# Antibody substitutions at a charged surface of MraZ

This site on MraZ, a transcriptional regulator from Roseiflexus sp., poses a problem of mixed charge. A helical stretch bearing two arginines lies beside glutamates on neighbouring strands and a loop, and an antibody covering these groups must compensate for the water it displaces.

Target sequence: MFLGEYEHTIDDKGRLAIPARFRDALNEGVVITRGFDKCLMGFPRSVWEELARQVSSLPIGSEETRQLQRMLFSGAADMTLDRQGRILIPQNLREFAELGDQAIIAGLNRHFEIWAPRRWQNVLSAMDANASLFAQKLAELRF

Starting antibody Fv: VH: QITLKESGPTLVKPTQTLTLTCTFSGFSPSDRGFAVSWIRQPPGKALEWLASILNRDYKYYNPSLKSRLTVTKDTSKNQVVLTMTNMDPVDTATYYCAREQQGAFDYWGQGTLVTVSS VL: DIQMTQSPSSLSTSVGDRVTITCRASQDIKNDLAWYQQKPGKAPKLLIYDATKLQSGVASRFSGSGSGTDFTFTISSLQPEDVATYFCQQIWHSSWTFGQGTKLEIK

Predicted starting complex, target first:
């Protein structure tokens, strides 16, 4: 269960410390890939395998399916945390998300995202602007 | 009501350091979405982004000018300060501070013309 | 850097006319584009963000369209107070760049 947002630094080799609260869920390994926004997504290996199985079963004749598979798989990096609880973010992924020496790690329950702080600022501003839409969607869930 | 206002010298000699202060109201450097930028406009020319400062003191600089720029903020005074070193006559421009929201600049100061000449 | 090219560089037309200004990005910027109005001696004013969304308090005669690399700004019926220079801005890449501007005048 990945909850909260955390502010961490990325070192000169591209290593990012994972929040201590997230590390137990990543003991088996973690997959980092491109997000659907200008961010990265991080998955526990078991969660990634379920997603990958479902996406790989889509009909490859569809252009949309091939675009999705290229986006998710071609840049994905499978790794384990080092002894200091860090991941190494490949340069292609750091360039995709415009990561410098600072990152925001946002928990999304079953996965997490990694954002440049400026990009995350835009997300926070959009949340404030869309509060009534989100309340409407939650009301549809009957809880 | 959101306002921003630039202050500082209007005449600077070549090689001197320019210091400009943006004083604002209606929002706070403590806000989660806080972002203020400095943008300049040489007479008759396009706008040029210089620097930005966000909540938690994240700072961004135009790469072509990065070695000359420093941006800071003072939360207690609702101020953002730009320092630009080694001024040259080509730096003559109107300097604006502006609030950034979702990447766009929704509120601007009135601007201050800075002339660099001997 | 993403180059932003506006067309035309200047435009002279009559009150009530429809005005169209274009902006082209040197690479795909999705919908991450803003339009500004700048009157002589004044700061820019944000009109449109996310390529098509009207900023609060901006008159409905202003609109934006397009995505990717080609964007259009439209004034449906020109008013005398619309005499200004109009700029586009890309917000896709963190090193923001602006178009060179389109000066709008009334005949």
């Amino acid at each position: 269960m990945f909850l909260g947002e955390y502010e961490h630094t990325i070192d000169d080799k591209g290593r990012l410390a994972i929040p201590a609260r997230f590390r137990d869920a990543l003991n088996e390994g973690v997959v980092i890939t491109r997000g659907f926004d200008k961010c990265l997504m991080g998955f526990p290996r078991s969660v990634w395998e379920e997603l990958a199985r479902q996406v790989s079963s889509l009909p490859i004749g569809s252009e949309e399916t091939r675009q999705l598979q290229r986006m998710l798989f071609s840049g994905a990096a499978d790794m384990t945390l080092d002894r200091q609880g860090r991941i190494l973010i490949p340069q292609n992924l750091r360039e995709f998300a415009e990561l410098g020496d600072q990152a925001i790690i946002a928990g999304l329950n079953r996965h997490f995202e990694i954002w440049a702080p400026r990009r995350w600022q835009n997300v926070l501003s959009a949340m404030d602007a869309n509060a009534s839409l989100f309340a409407q969607k939650l009301a549809e869930l009957r809880f | 009501q959101i306002t921003l206002k630039e202050s500082g010298p209007t005449l600077v000699k070549p090689t001197q350091t320019l210091t400009l202060t943006c004083t604002f109201s209606g929002f706070s450097p403590s806000d989660r979405g806080f972002a203020v930028s400095w943008i300049r406009q040489p007479p008759g020319k396009a706008l040029e982004w210089l620097a930005s400062i966000l909540n938690r003191d994240y700072k961004y600089y135009n790469p072509s000018l990065k070695s000359r720029l420093t941006v800071t903020k003072d939360t207690s005074k609702n101020q953002v300060v730009l320092t630009m070193t080694n001024m040259d006559p080509v730096d003559t421009a109107t300097y604006y501070c502006a609030r950034e929201q979702q990447g766009a600049f929704d509120y601007w100061g009135q601007g201050t013309l800075v002339t660099v000449s001997s | 850097d993403i180059q932003m090219t506006q067309s035309p560089s200047s435009l002279s037309t009559s009150v009530g006319d429809r005005v169209t200004i274009t902006c082209r990005a040197s690479q795909d910027i999705k919908n991450d584009l803003a339009w500004y109005q700048q009157k002589p001696g004044k700061a820019p004013k944000l009109l449109i963000y996310d390529a098509t969304k009207l900023q609060s308090g901006v008159a409905s005669r202003f609109s934006g369209s397009g995505s990717g690399t080609d964007f259009t700004f439209t004034i449906s019926s020109l008013q005398p107070e619309d005499v200004a220079t109009y700029f586009c801005q890309q917000i896709w890449h963190s090193s923001w760049t602006f178009g060179q501007g389109t000066k709008l005048e009334i005949k």

All structures and outcomes are computed, and none is confirmed by experiment. Numbering is sequential along each chain.

In the starting model, heavy-chain Ser52, Leu54, Tyr60 and Glu100 surround target Arg118, together with light-chain Ser94 and Trp96. The backbone of heavy-chain CDR-H1 hydrogen-bonds to target Gln121, while CDR-H2 reaches target Glu7. Each round is compared with the working design, the best variant up to that point.

## Light-chain Trp96Tyr

For this binder, Trp96Tyr is predicted to help binding. In CDR-L3, tryptophan rests against target Arg118; tyrosine keeps that contact and adds a hydrogen bond. A smaller, more polar side chain may better suit the charged arginine. The substitution enters the working design.

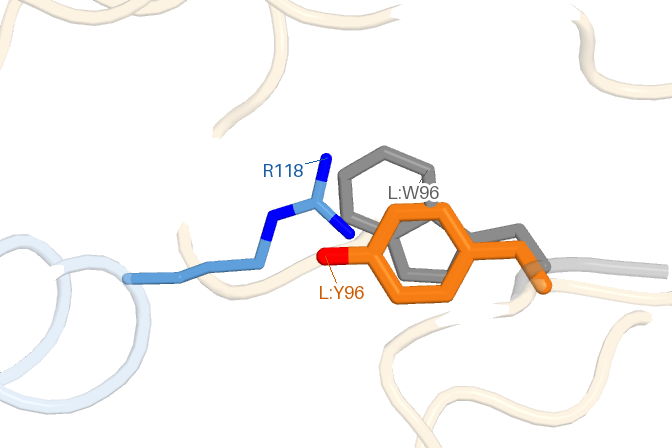
Light-chain Trp96Tyr beside target Arg118, with the old side chain gray, the new one orange and the target blue. Throughout, dashed lines are the polar contacts of just the one model drawn; a bond that most other predictions lack is treated as absent in the text.

## Heavy-chain Ser52Asp/Gln102Tyr

Ser52Asp/Gln102Tyr makes predicted binding much weaker. Beforehand, the serine hydrogen-bonds to target Arg118 and the glutamine lies against target Ala126. The variant cannot be placed reliably, so its contacts offer no explanation, and the pair is dropped.

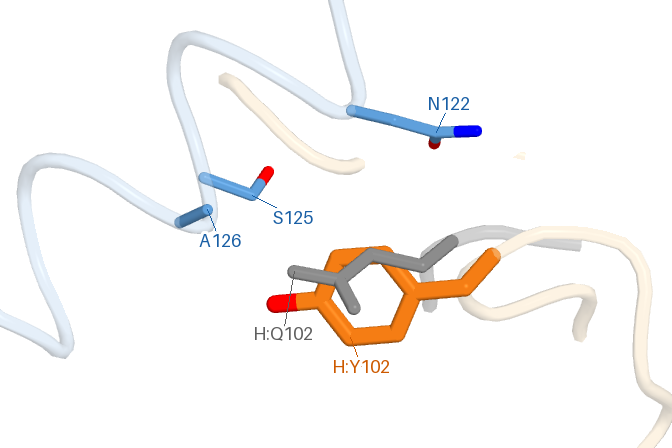
Heavy-chain Gln102Tyr with target Asn122, Ser125 and Ala126.

## Heavy-chain Leu54Tyr/light-chain Asp32Ile

With Leu54Tyr/Asp32Ile, modelled binding is sharply down. The leucine sits against target Arg118 and Gln121, while the aspartate only grazes target Arg119. No dependable complex emerges. Crowding by the ring or loss of a complementary charge could be responsible, and neither substitution is kept.

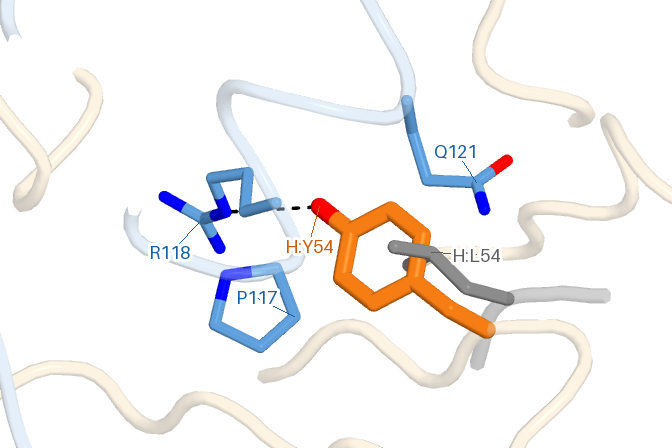
Heavy-chain Leu54Tyr with target Pro117, Arg118 and Gln121.

## Heavy-chain Phe34His/Ala35Leu

Phe34His/Ala35Leu is expected to hinder binding severely. The phenylalanine bonds to target Gln121 through its backbone, and the alanine scarcely reaches that residue. The new geometry is uncertain, but the original side chains may support the shape of CDR-H1. Both stay.

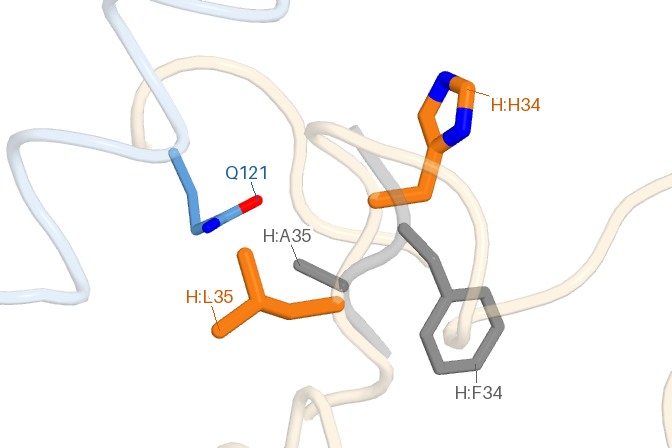
Heavy-chain Phe34His/Ala35Leu with target Gln121.

## Heavy-chain Arg56Lys/Tyr60Thr

Arg56Lys/Tyr60Thr makes computed binding weaker. Lysine preserves the salt bridge to target Glu7. Threonine still touches and hydrogen-bonds to target Arg118, but the tyrosine's bond to that residue's backbone is gone. Shorter reach at either position may be the cost, and the pair is discarded.

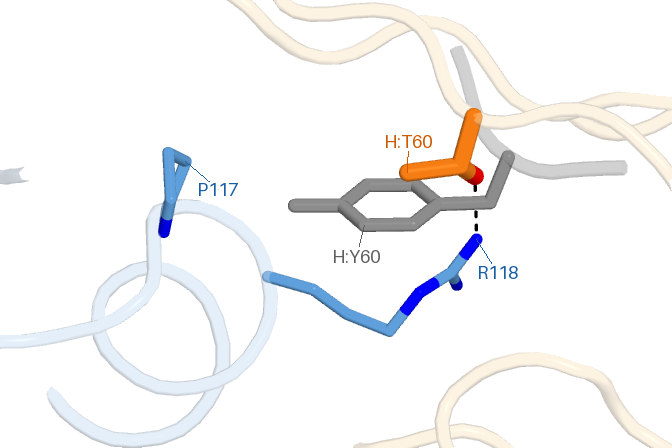
Heavy-chain Tyr60Thr with target Pro117 and Arg118.

## Light-chain His93Ser

For His93Ser, predicted binding is flat. Histidine lies against target Glu98, whereas serine hydrogen-bonds to it, apparently an even trade. The working design keeps histidine.

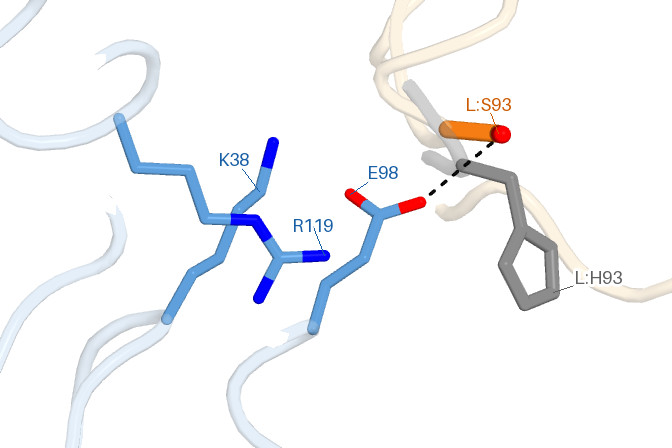
Light-chain His93Ser with target Lys38, Glu98 and Arg119.

## Heavy-chain Arg32Gln

Arg32Gln is roughly binding-neutral in the model. Contact with target Leu124 survives, but a salt bridge to target Asp128 and a backbone hydrogen bond to target Gln121 disappear. A new bond from light-chain His93 to target Glu98 may compensate. Arginine is retained.

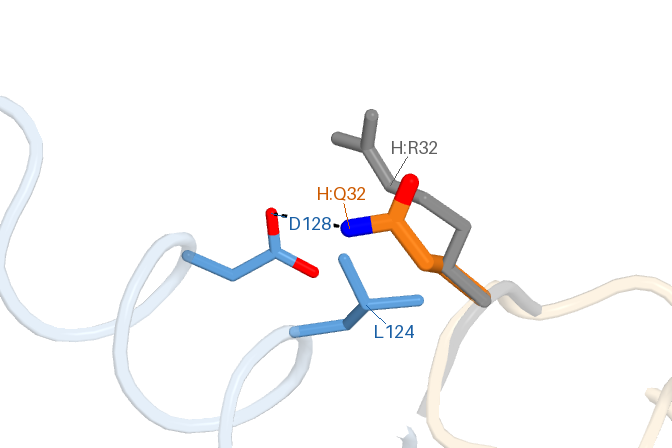
Heavy-chain Arg32Gln with target Leu124 and Asp128.

## Light-chain Ser94Arg

Ser94Arg makes predicted binding far weaker. The serine's backbone hydrogen-bonds to target Glu98 and Arg118, while the variant has no trustworthy placement. A long cation may fit poorly so close to the target arginine. Serine stays.

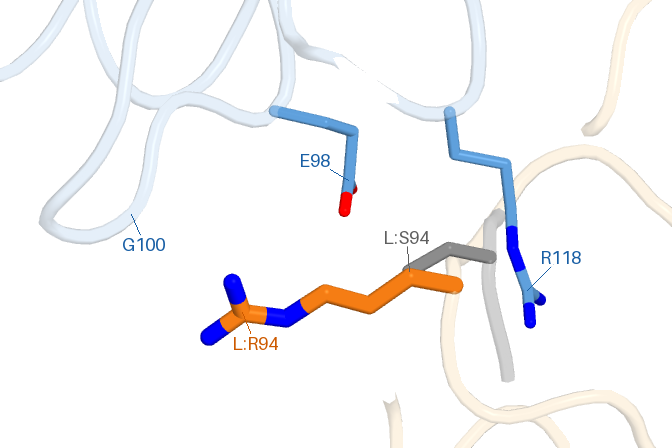
Light-chain Ser94Arg with target Glu98, Gly100 and Arg118.

## Heavy-chain Glu100Thr

With Glu100Thr, computed binding is about level. The salt bridge to target Arg118 vanishes, along with hydrogen bonds from heavy-chain Ser52, Tyr58 and Tyr60. In exchange, the backbones of light-chain Ile91 and Trp92 bond to that arginine, and heavy-chain Leu54 meets target Pro117. This rearrangement seems to offset the losses, but the substitution is not adopted.

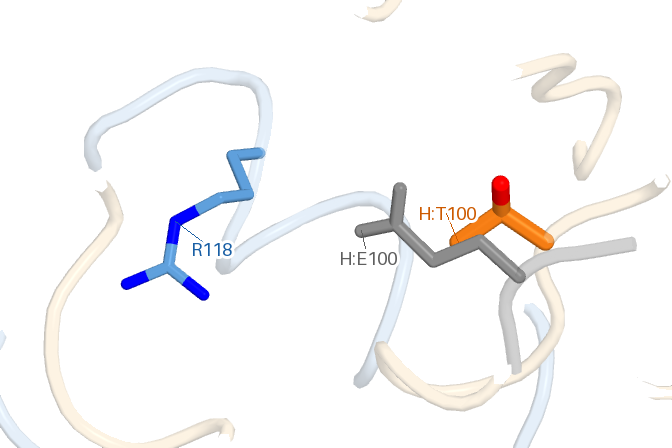
Heavy-chain Glu100Thr with target Arg118.

## Heavy-chain Phe34Leu/Tyr60Asp

Phe34Leu/Tyr60Asp is predicted to hinder binding greatly. It replaces the tyrosine that lies against target Arg118 and the phenylalanine whose backbone bonds to target Gln121. Either ring could matter, and the structure is too uncertain to interpret. The pair is set aside.

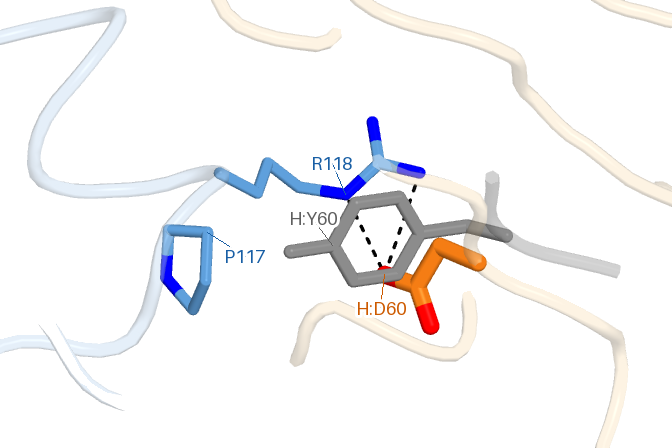
Heavy-chain Tyr60Asp with target Pro117 and Arg118.

## Light-chain Ser94Tyr

Ser94Tyr makes modelled binding weaker. Both backbone bonds, to target Glu98 and Arg118, persist, and the ring adds contact with the glutamate. These contacts do not explain the decline, although this and the arginine variant together suggest that bulk is unwelcome. Serine again stays.

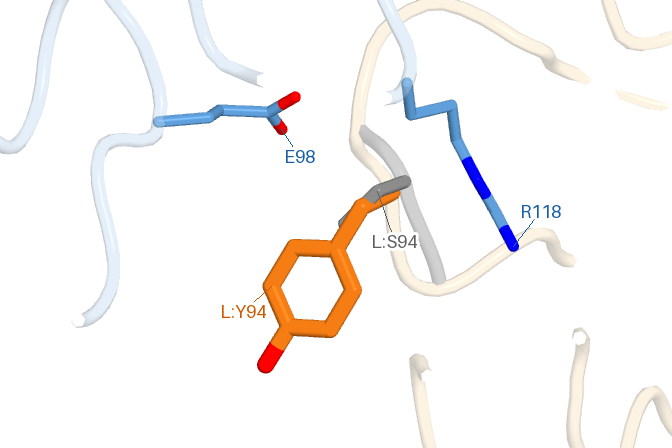
Light-chain Ser94Tyr with target Glu98 and Arg118.

## Heavy-chain Gly33Thr/light-chain His93Ala

With Gly33Thr/His93Ala, predicted binding is up. Threonine keeps glycine's backbone bond to target Gln121 and adds contact with target Leu124 and Ser125. Alanine largely gives up histidine's contact with target Glu98, and heavy-chain Arg32 switches its salt bridge from target Asp128 to Glu5. Fuller coverage of the helix is a plausible cause, but neither substitution is tested alone. Both are carried forward.

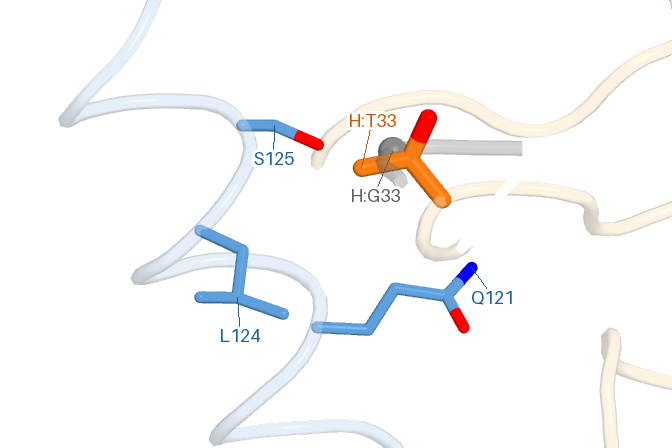
Heavy-chain Gly33Thr with target Gln121, Leu124 and Ser125.

## Heavy-chain Tyr58Pro

Tyr58Pro is expected to hinder binding. Tyrosine spans target Glu7, Gln102 and Pro117 and hydrogen-bonds to the glutamate. Proline reaches only target Pro117, which heavy-chain Leu54 now also touches. Losing the broad ring and its hydroxyl probably accounts for the decline, and tyrosine remains.

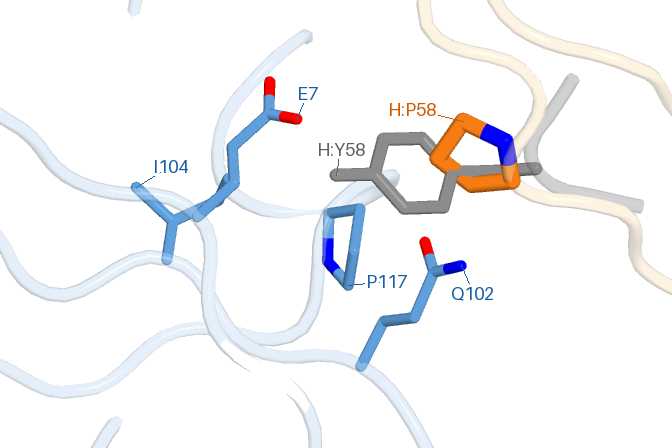
Heavy-chain Tyr58Pro with target Glu7, Gln102, Ile104 and Pro117.

## Light-chain Trp92Gln/Tyr96Gln

Trp92Gln/Tyr96Gln makes little difference to computed binding. Light-chain position 92 trades target Lys38 and Arg119 for contact and a hydrogen bond with target Glu98. Light-chain Gln96 touches target Arg118 without bonding, and light-chain Ser94 loses both backbone bonds. New backbone bonds from heavy-chain Asn55 and Gly103 and light-chain Ile91 to the target helix may restore the balance. The working design is unchanged.

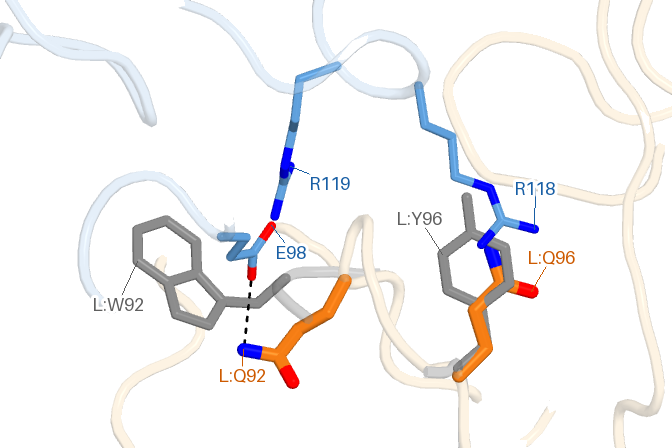
Light-chain Trp92Gln/Tyr96Gln with target Glu98, Arg118 and Arg119, the old binder superimposed on the new pose.

## Heavy-chain Arg32Ile/Thr33Asn

For Arg32Ile/Thr33Asn, modelled binding is down. Isoleucine still meets target Leu124 but cannot form the salt bridge to target Glu5. Asparagine keeps the backbone bond to target Gln121 but loses threonine's contact with target Leu124 and Ser125. The earlier tolerance of Arg32Gln hints that the threonine matters more, though the background differs. Neither substitution is kept.

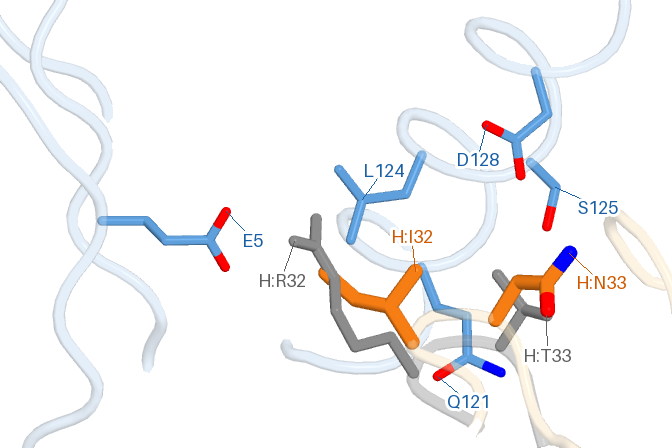
Heavy-chain Arg32Ile/Thr33Asn with target Glu5, Gln121, Leu124, Ser125 and Asp128.

## Light-chain Ile91Ser

For this binder, Ile91Ser is predicted to help binding. Isoleucine only brushes target Arg119, whereas serine bonds to it through the backbone. The smaller side chain may let CDR-L3 settle into a better bonding geometry. It joins the working design.

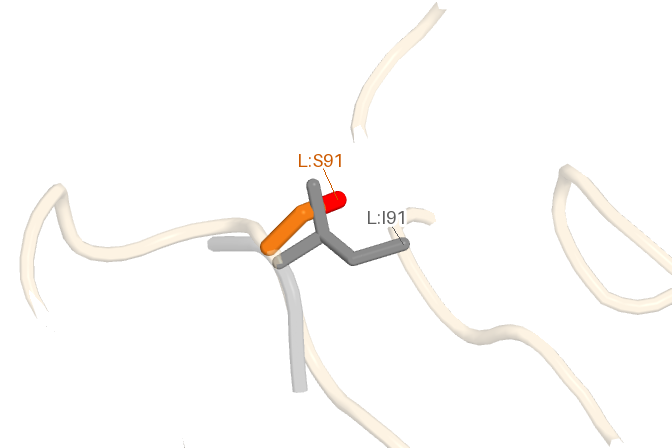
Light-chain Ile91Ser, with no target residue near enough to be drawn.

## Heavy-chain Thr33Tyr/Tyr58Asp

Thr33Tyr/Tyr58Asp makes predicted binding weaker. The new tyrosine covers more of the helix and hydrogen-bonds to target Asp128 and the backbone of target Leu124, although heavy-chain Arg32 loses contact with that leucine. The aspartate keeps contact with target Pro117 but replaces a hydrogen bond to target Glu7 with a nearby like charge. Repulsion and the lost ring may outweigh the added contacts. The pair is dropped.

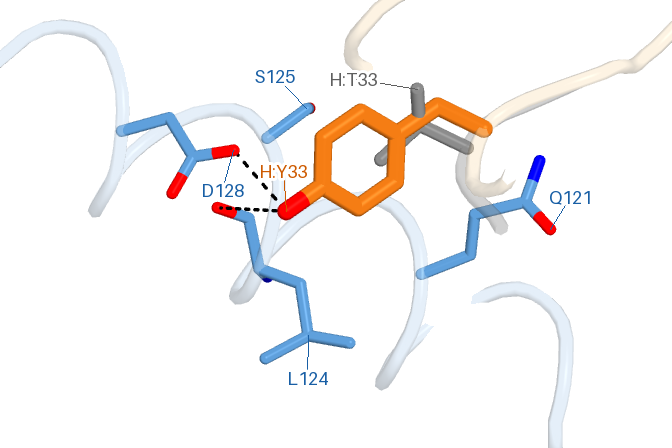
Heavy-chain Thr33Tyr with target Gln121, Leu124, Ser125 and Asp128.

## The resulting design

The best design carries heavy-chain Gly33Thr and light-chain Ile91Ser/His93Ala/Trp96Tyr. Its predicted binding is far better than that of the start, and its interface is modelled with moderate confidence.

Final antibody Fv: VH: QITLKESGPTLVKPTQTLTLTCTFSGFSPSDRTFAVSWIRQPPGKALEWLASILNRDYKYYNPSLKSRLTVTKDTSKNQVVLTMTNMDPVDTATYYCAREQQGAFDYWGQGTLVTVSS VL: DIQMTQSPSSLSTSVGDRVTITCRASQDIKNDLAWYQQKPGKAPKLLIYDATKLQSGVASRFSGSGSGTDFTFTISSLQPEDVATYFCQQSWASSYTFGQGTKLEIK

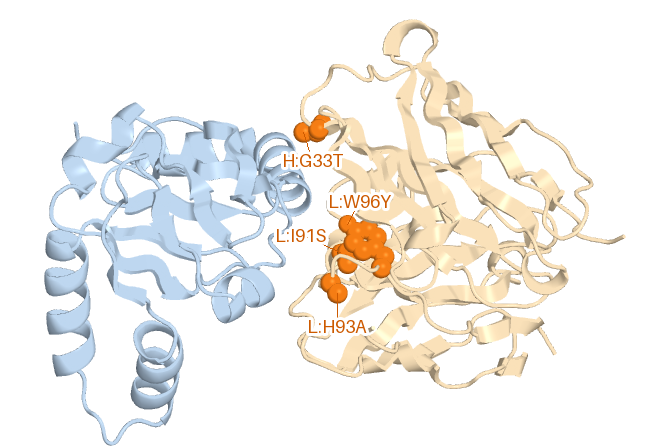
The final complex, with the target pale blue, the binder pale orange and side chains that differ from the start as orange spheres.

## What the target wants from a binder

The predictions favor enclosing target Arg118 with hydroxyl-bearing rings at heavy-chain 60 and light-chain 96, supported by heavy-chain Ser52 and Leu54. Target Glu7 suits a tyrosine at heavy-chain 58 beside the cation at heavy-chain 56. Along the helix, the favored arrangement has CDR-H1 backbone bonds to target Gln121 and a threonine at heavy-chain 33 against target Leu124 and Ser125. Small residues are preferred at light-chain 91 and 94, where the backbone does the bonding.

The salt bridges of heavy-chain Arg32 and Glu100 appear individually replaceable, and light-chain 93 tolerates small side chains. The models disfavor bulk at light-chain 94 and every variant that removes a ring from heavy-chain 34, 58 or 60, although most of those are paired substitutions. An acid beside target Glu7 is best avoided, and neither pair that adds one near target Arg118 improves predicted binding.